Interviewer: The starting design is a nanobody against a YCII-related domain-containing protein from Bacteroidota, numbered sequentially rather than by an antibody scheme.

Target: MKAVVFYEHADAPMEKFMEVFPKHEIFEADFIKSGKVLGSGAFSNPGEGVMAIFVNKEAAEEFVKGDPFVLAGLVAKVTVREWDDELM

Starting nanobody: EVQLVESGGGVVQPGGSLRLSCAASGFTISDYLMYWYRQAAGIERELIASIFDDGGIYYVDSVKGRFTISRDNSENTMYLQMNSLRAEDTGLYYCAALNPNNFLLSSSSVYWGQGTLVTVSS

Computed backbone of the complex, before any changes:
Amino acid sequence: MKAVVFYEHADAPMEKFMEVFPKHEIFEADFIKSGKVLGSGAFSNPGEGVMAIFVNKEAAEEFVKGDPFVLAGLVAKVTVREWDDELM
Amino acid sequence: EVQLVESGGGVVQPGGSLRLSCAASGFTISDYLMYWYRQAAGIERELIASIFDDGGIYYVDSVKGRFTISRDNSENTMYLQMNSLRAEDTGLYYCAALNPNNFLLSSSSVYWGQGTLVTVSS
Repeated sequence: MKAVVFYEHADAPMEKFMEVFPKHEIFEADFIKSGKVLGSGAFSNPGEGVMAIFVNKEAAEEFVKGDPFVLAGLVAKVTVREWDDELM
Repeated sequence: EVQLVESGGGVVQPGGSLRLSCAASGFTISDYLMYWYRQAAGIERELIASIFDDGGIYYVDSVKGRFTISRDNSENTMYLQMNSLRAEDTGLYYCAALNPNNFLLSSSSVYWGQGTLVTVSS
């Protein structure tokens, strides 16, 4: 069963996100390389946050726990839901 | 096709000056949030300056008063004027672009240039 993570960003200056962004990029690249993440992206409207799809809940929870954006307090809300996809 | 190409790096003595350029294609730079980063050997990229779509500017403390970010919309190019250079300013300098309508929790939201090398040595 796949897992979906939704982030809602904190109300912080864009500079704070951009300071942390290089660490997040390296961290996400490791998950992509290991095949743990299947897709990720920002919602098209500003402030709606990001969704990512993981191979399982354990991978999703590992990602959230270690994500530099989360550790820096730049994510106001995290939602993790298991998903039994029908088309993937 | 979105591209960012940095230029203007080189070797300079301490106290010297350089002007970096970031030429953009595939988008209009005045519509984007634009950034300069630098990366010294063995460490991660460090944000140093930004210029927003509304013209707002930000510098980190280590470069404030020495570096000046600007853009020329007619040339679709961002600049970084670096004065009073120090040995610790040595590194690869990257420009980056973010569409202000995209939000930044995904790696694919940011376009990067290839980098230009700045070496400050006596």

How does it sit?

Designer: All structures and binding effects here come from computation, not measurement. The binder's third loop, CDR3, lays Phe103, Leu104 and Leu105 across a largely hydrophobic target patch that includes Met14, Phe17 and Val50, while its Ser107 hydrogen-bonds to target Glu28. CDR2 meets target Glu15 and Glu19, and the framework covers a helical stretch from target Met18 to Glu25.

Interviewer: With that as the baseline, does F103D leave binding unchanged?

Designer: Yes, predicted binding is about the same. Phenylalanine rests against target His9, Met14 and Phe17. Aspartate instead meets target Gly49 and Val50, hydrogen-bonding to the Gly49 backbone. The trade seems even, and the edit isn't kept.

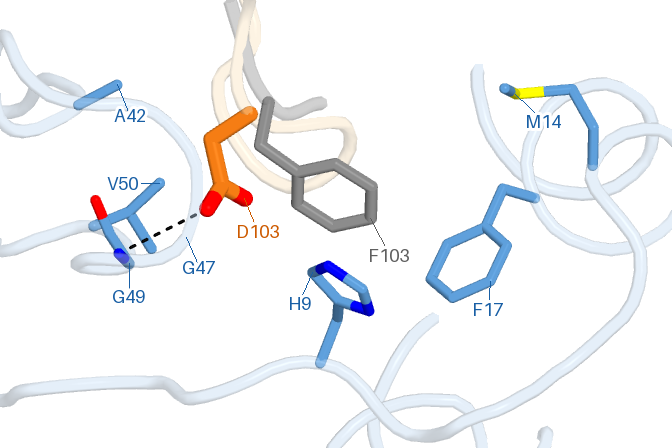
F103D near target His9, Met14, Phe17, Gly49 and Val50, with the old side chain gray, the new one orange and target residues blue. Each close-up shows one of several predicted models, with close polar atoms joined by dashes; the text follows the consensus of the predictions, so the two can differ.

Interviewer: What is the expected outcome of S107E?

Designer: Probably diminished binding. Serine hydrogen-bonds to target Glu28 through both backbone and side chain, whereas the glutamate variant can't be placed reliably. Repulsion between the acids is a plausible cause. Serine stays.

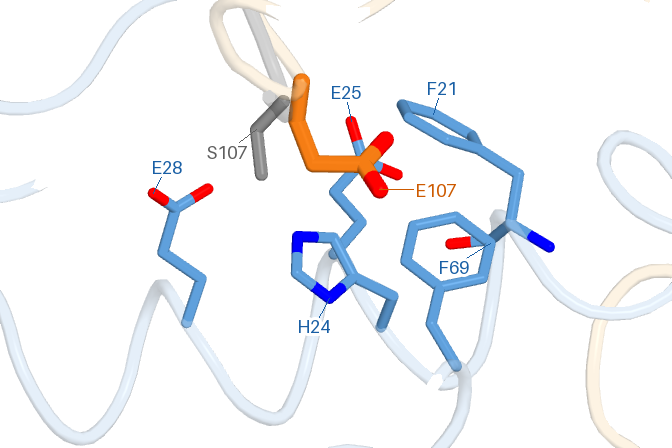
S107E, overlaid on the earlier design's pose, near target His24, Glu25 and Glu28.

Interviewer: How does binding shift, if at all, with F103R and S106H?

Designer: It isn't predicted to shift much. Arginine keeps target His9 but loses Met14 and Phe17, while histidine adds target Ser40 to serine's contact with Gly41. These effects may cancel, and neither edit is kept.

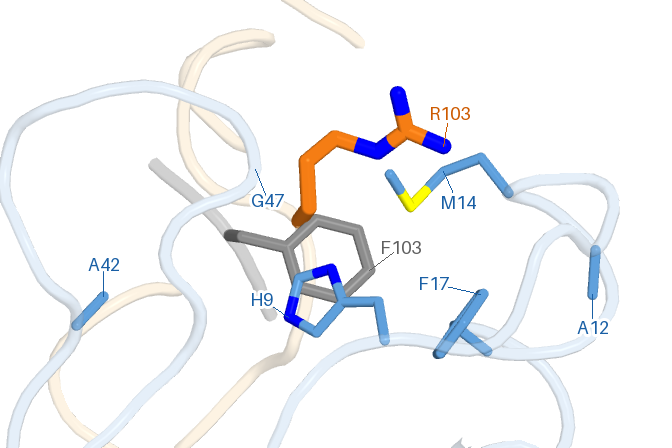
F103R beside target His9, Met14 and Phe17.

Interviewer: Predict how F103D with L104I affects complex formation.

Designer: It's predicted to be favoured, making this the baseline. Asp103 again bonds to the target's Gly49 backbone. Where leucine meets only target Phe17, isoleucine also reaches Met14, Met18 and Phe21. Since F103D alone is neutral, L104I appears to supply the gain, at least alongside aspartate. Its branch nearer the backbone may fit this patch better.

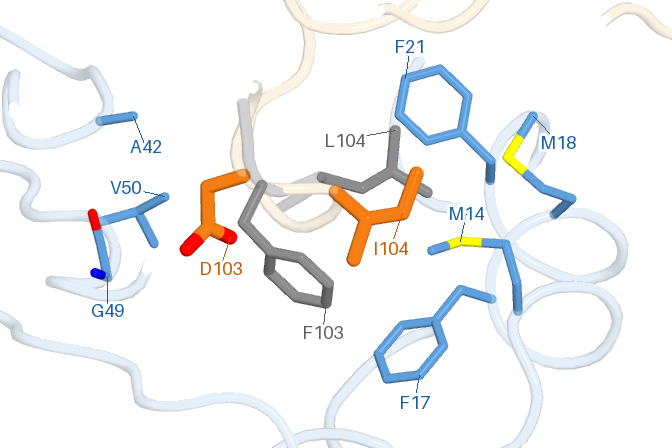
F103D and L104I with target Met14, Phe17, Met18, Phe21, Gly49 and Val50.

Interviewer: What happens to binding with L33W?

Designer: It likely drops sharply. This CDR1 leucine lies against target Met14, and with tryptophan the binder has no dependable placement. The double ring may be too bulky, so leucine stays.

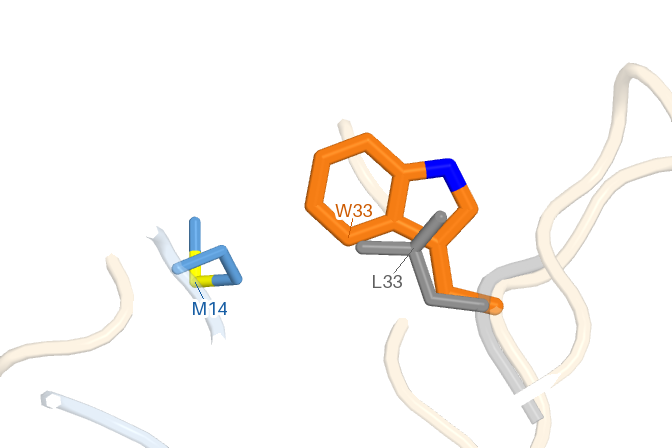
L33W beside target Met14.

Interviewer: On this baseline, does S107E leave binding unchanged?

Designer: No, predicted binding falls steeply. Serine now hydrogen-bonds to target His24 and Glu28, and glutamate again leaves the complex uncertain. A negative charge near target Glu25 and Glu28 seems unwelcome in either background, and it is dropped.

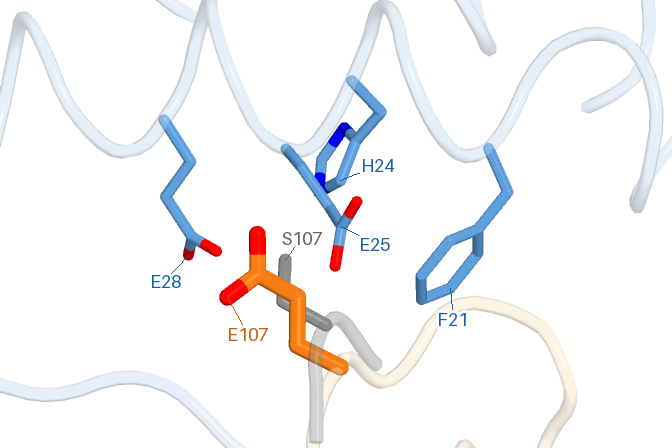
S107E near target Phe21, His24, Glu25 and Glu28.

Interviewer: What should we expect from Y58K?

Designer: Probably improved binding, and it joins the baseline. In CDR2, lysine keeps tyrosine's contact with target Glu15 but gives up the hydrogen bond to Glu19. Binder Phe52 also picks up contact with that Glu15. A positive charge near two acids may outweigh the lost bond, though no salt bridge appears.

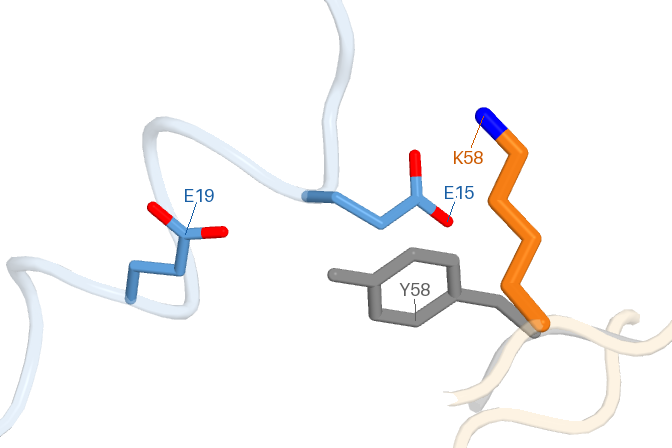
Y58K with target Glu15 and Glu19.

Interviewer: Can you tell me whether binding shifts with N102I?

Designer: It shifts upward in the prediction, so the edit is kept. This CDR3 asparagine has no lasting target contact, and isoleucine only grazes target Ala42. Binder Ile104 meanwhile trades target Met18 for His9. These contacts don't clearly explain the gain.

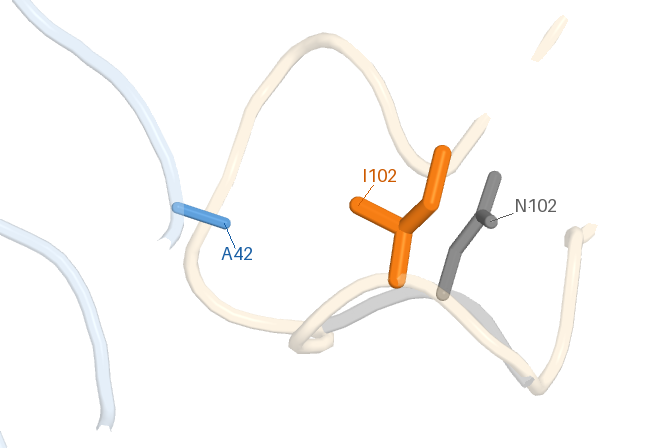
N102I near target Ala42.

Interviewer: What does S106F do to complex formation?

Designer: It's predicted to be strongly disfavoured. Serine just brushes the target, whereas phenylalanine presses against its Tyr7, Ser40, Val50, Met51, Ala52 and Phe63. Contacts also reshuffle at binder Ile104, Leu105 and Trp112, so accommodating the ring may disturb the surrounding fit. More contact needn't help, and serine stays.

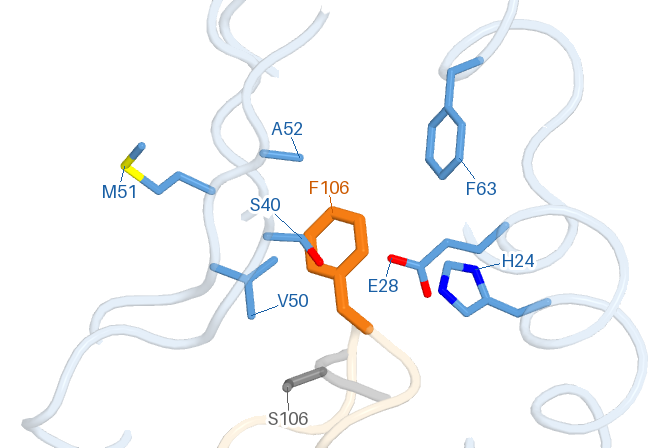
S106F among target Ser40, Val50, Met51, Ala52 and Phe63.

Interviewer: What happens to binding in the V110I variant?

Designer: It likely stays put. Both side chains cover target Met18 and Phe21 from CDR3, and binder Leu98 gains contact with that methionine. The extra carbon seems merely tolerated, so the baseline keeps valine.

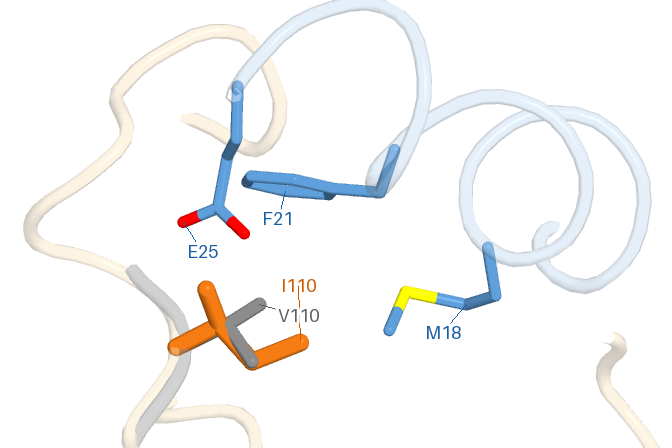
V110I with target Met18 and Phe21.

Interviewer: Does S109R leave binding unchanged?

Designer: No, computed binding goes down a long way. Serine skims target Phe21, and arginine finds no steady partner. Binder Ile104 loses that phenylalanine while binder Ser107 and Trp112 gain it, suggesting an unhelpful rearrangement of CDR3. The edit is discarded.

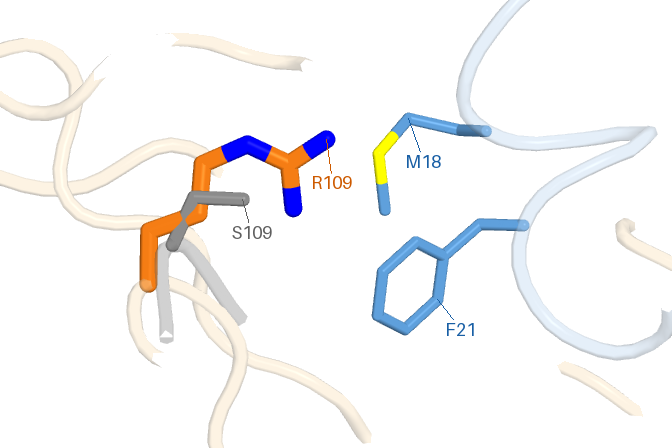
S109R near target Met18 and Phe21.

Interviewer: What is the expected outcome of I104M?

Designer: Probably weaker binding. Methionine retains target Met14 and Phe17 but loses isoleucine's contacts with His9 and Phe21. Both side chains are hydrophobic, so shape appears to matter. Isoleucine remains.

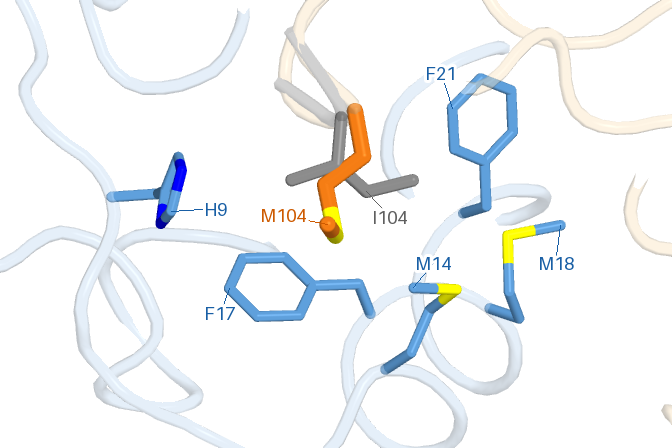
I104M with target His9, Met14, Phe17 and Phe21.

Interviewer: How does binding shift, if at all, in the round pairing I104F with L105F?

Designer: It's predicted to shift far downward. Position 104 loses target His9 and Phe21, and position 105 loses target Tyr7, Val50 and Val75. Binder Asp103 also stops nestling against target Gly49 and Val50. The rigid rings may keep the loop from seating, though neither can be blamed alone. Both are dropped.

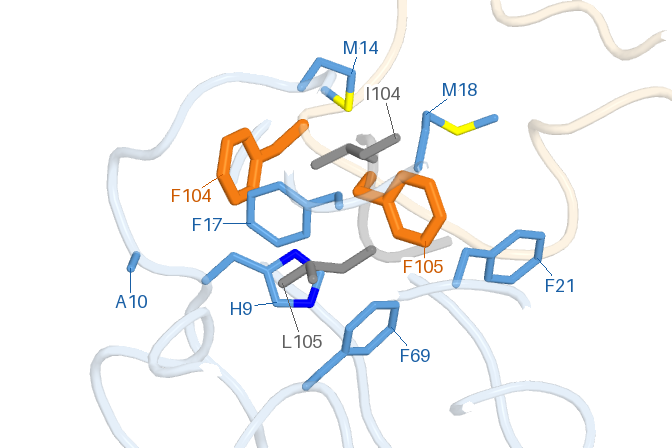
I104F and L105F, with the old binder overlaid on the new pose, near target His9, Met14, Phe17 and Phe69.

Interviewer: Predict the effect of D103Y on complex formation.

Designer: It's expected to be heavily disfavoured, so aspartate stays. Tyrosine gives up target Gly49 and Val50 without a stable replacement, and binder Trp112 loses packing with target Pro22 and Glu25. Phenylalanine matches aspartate in the starting design, so the trouble may be lost contact in this altered loop rather than rings as such.

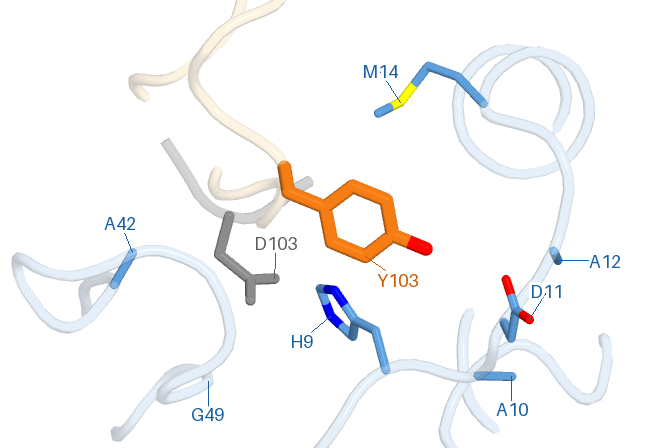
D103Y near target His9, Met14, Ala42 and Gly49.

Interviewer: What happens to binding with K58H?

Designer: It likely stays about level. Histidine lies against target Glu15 just as lysine does. Since histidine is usually mostly neutral, a full positive charge may not be essential here. The baseline keeps lysine.

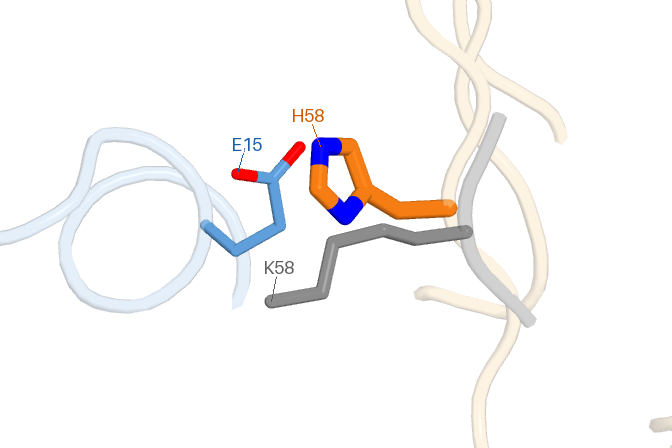
K58H beside target Glu15.

Interviewer: Does the round combining F52Y and S107T leave binding unchanged?

Designer: No, predicted binding goes up, and both enter the baseline. In CDR2, tyrosine replaces phenylalanine's packing against target Glu15 with a hydrogen bond. Threonine preserves serine's bond to target Glu28 and, with an extra methyl group, also touches Glu25. Either edit could account for the gain.

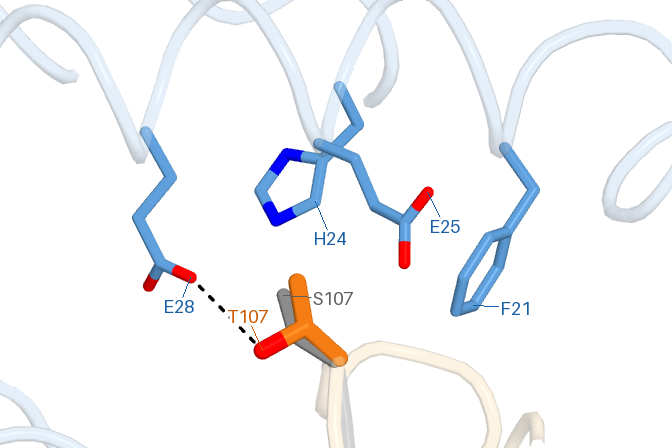
S107T with target His24, Glu25 and Glu28.

Interviewer: What outcome do you expect from D103I?

Designer: Probably greatly diminished binding. Isoleucine touches target Gly47 but loses Gly49 and Val50, and its side chain can't make aspartate's hydrogen bond. Binder Ile104 also loses target His9. This version of the loop seems to rely on aspartate, which stays.

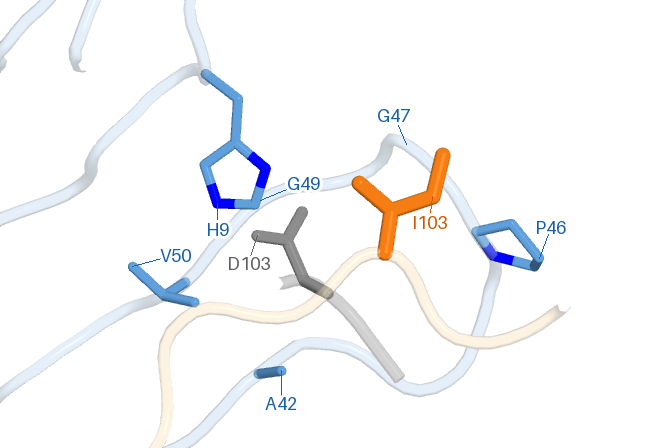
D103I near target His9, Gly47, Gly49 and Val50.

Interviewer: Could you tell me how binding shifts, if at all, with K58N and T107Y?

Designer: Modelled binding shifts sharply downward. Asparagine keeps the contact with target Glu15 and adds a hydrogen bond. Tyrosine rests on target Glu25 and Glu28 but lacks threonine's bond to the latter. That loss is a plausible cause, though the edits aren't separated. Neither is kept.

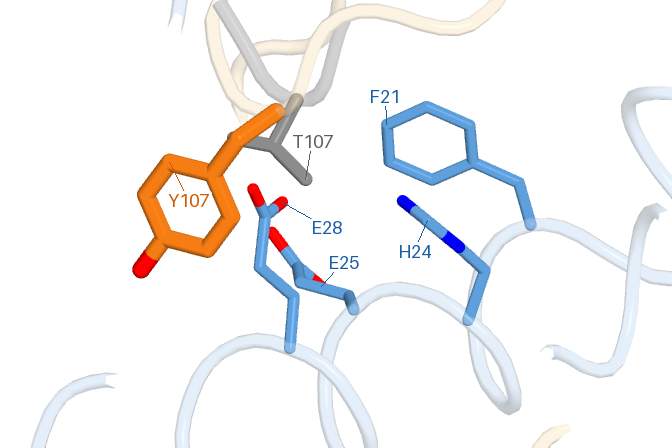
T107Y with target His24, Glu25 and Glu28.

Interviewer: Which design is best overall?

Designer: The one carrying F52Y, Y58K, N102I, F103D, L104I and S107T. It's predicted to bind far better than the start, with a confidently modelled interface.

Its sequence: EVQLVESGGGVVQPGGSLRLSCAASGFTISDYLMYWYRQAAGIERELIASIYDDGGIKYVDSVKGRFTISRDNSENTMYLQMNSLRAEDTGLYYCAALNPNIDILSTSSVYWGQGTLVTVSS

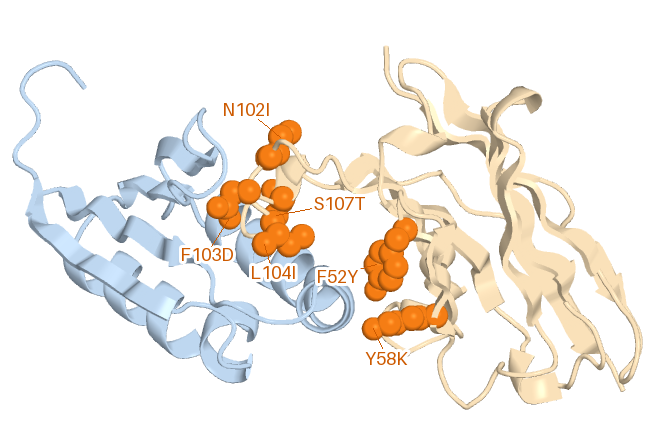
The final complex, with the target pale blue, the binder pale orange and side chains that differ from the start as orange spheres.

Interviewer: What does this target want from a binder?

Designer: The predictions favour branched aliphatic side chains at the centre: binder Ile104 against target His9, Met14, Phe17 and Phe21, and binder Leu105 reaching target Tyr7, Val50, Phe69 and Val75. Beside them, they favour isoleucine at 102, for unclear reasons, and aspartate at 103, bonded to the target's Gly49 backbone. Valine or isoleucine serves at 110.

The target's acids appear to suit polar partners: a small hydroxyl-bearing residue at binder 107 for Glu28, and tyrosine at 52 with lysine or histidine at 58 for Glu15. The binder's framework Tyr37 and Trp112 add hydrogen bonds, though no edit tests them.

The predictions argue against glutamate at 107, against tyrosine or isoleucine at 103 in the revised loop, and against methionine at 104 or paired phenylalanines at 104 and 105. They also favour keeping the binder's Leu33, Ser106 and Ser109 over the bulkier tryptophan, phenylalanine and arginine, respectively.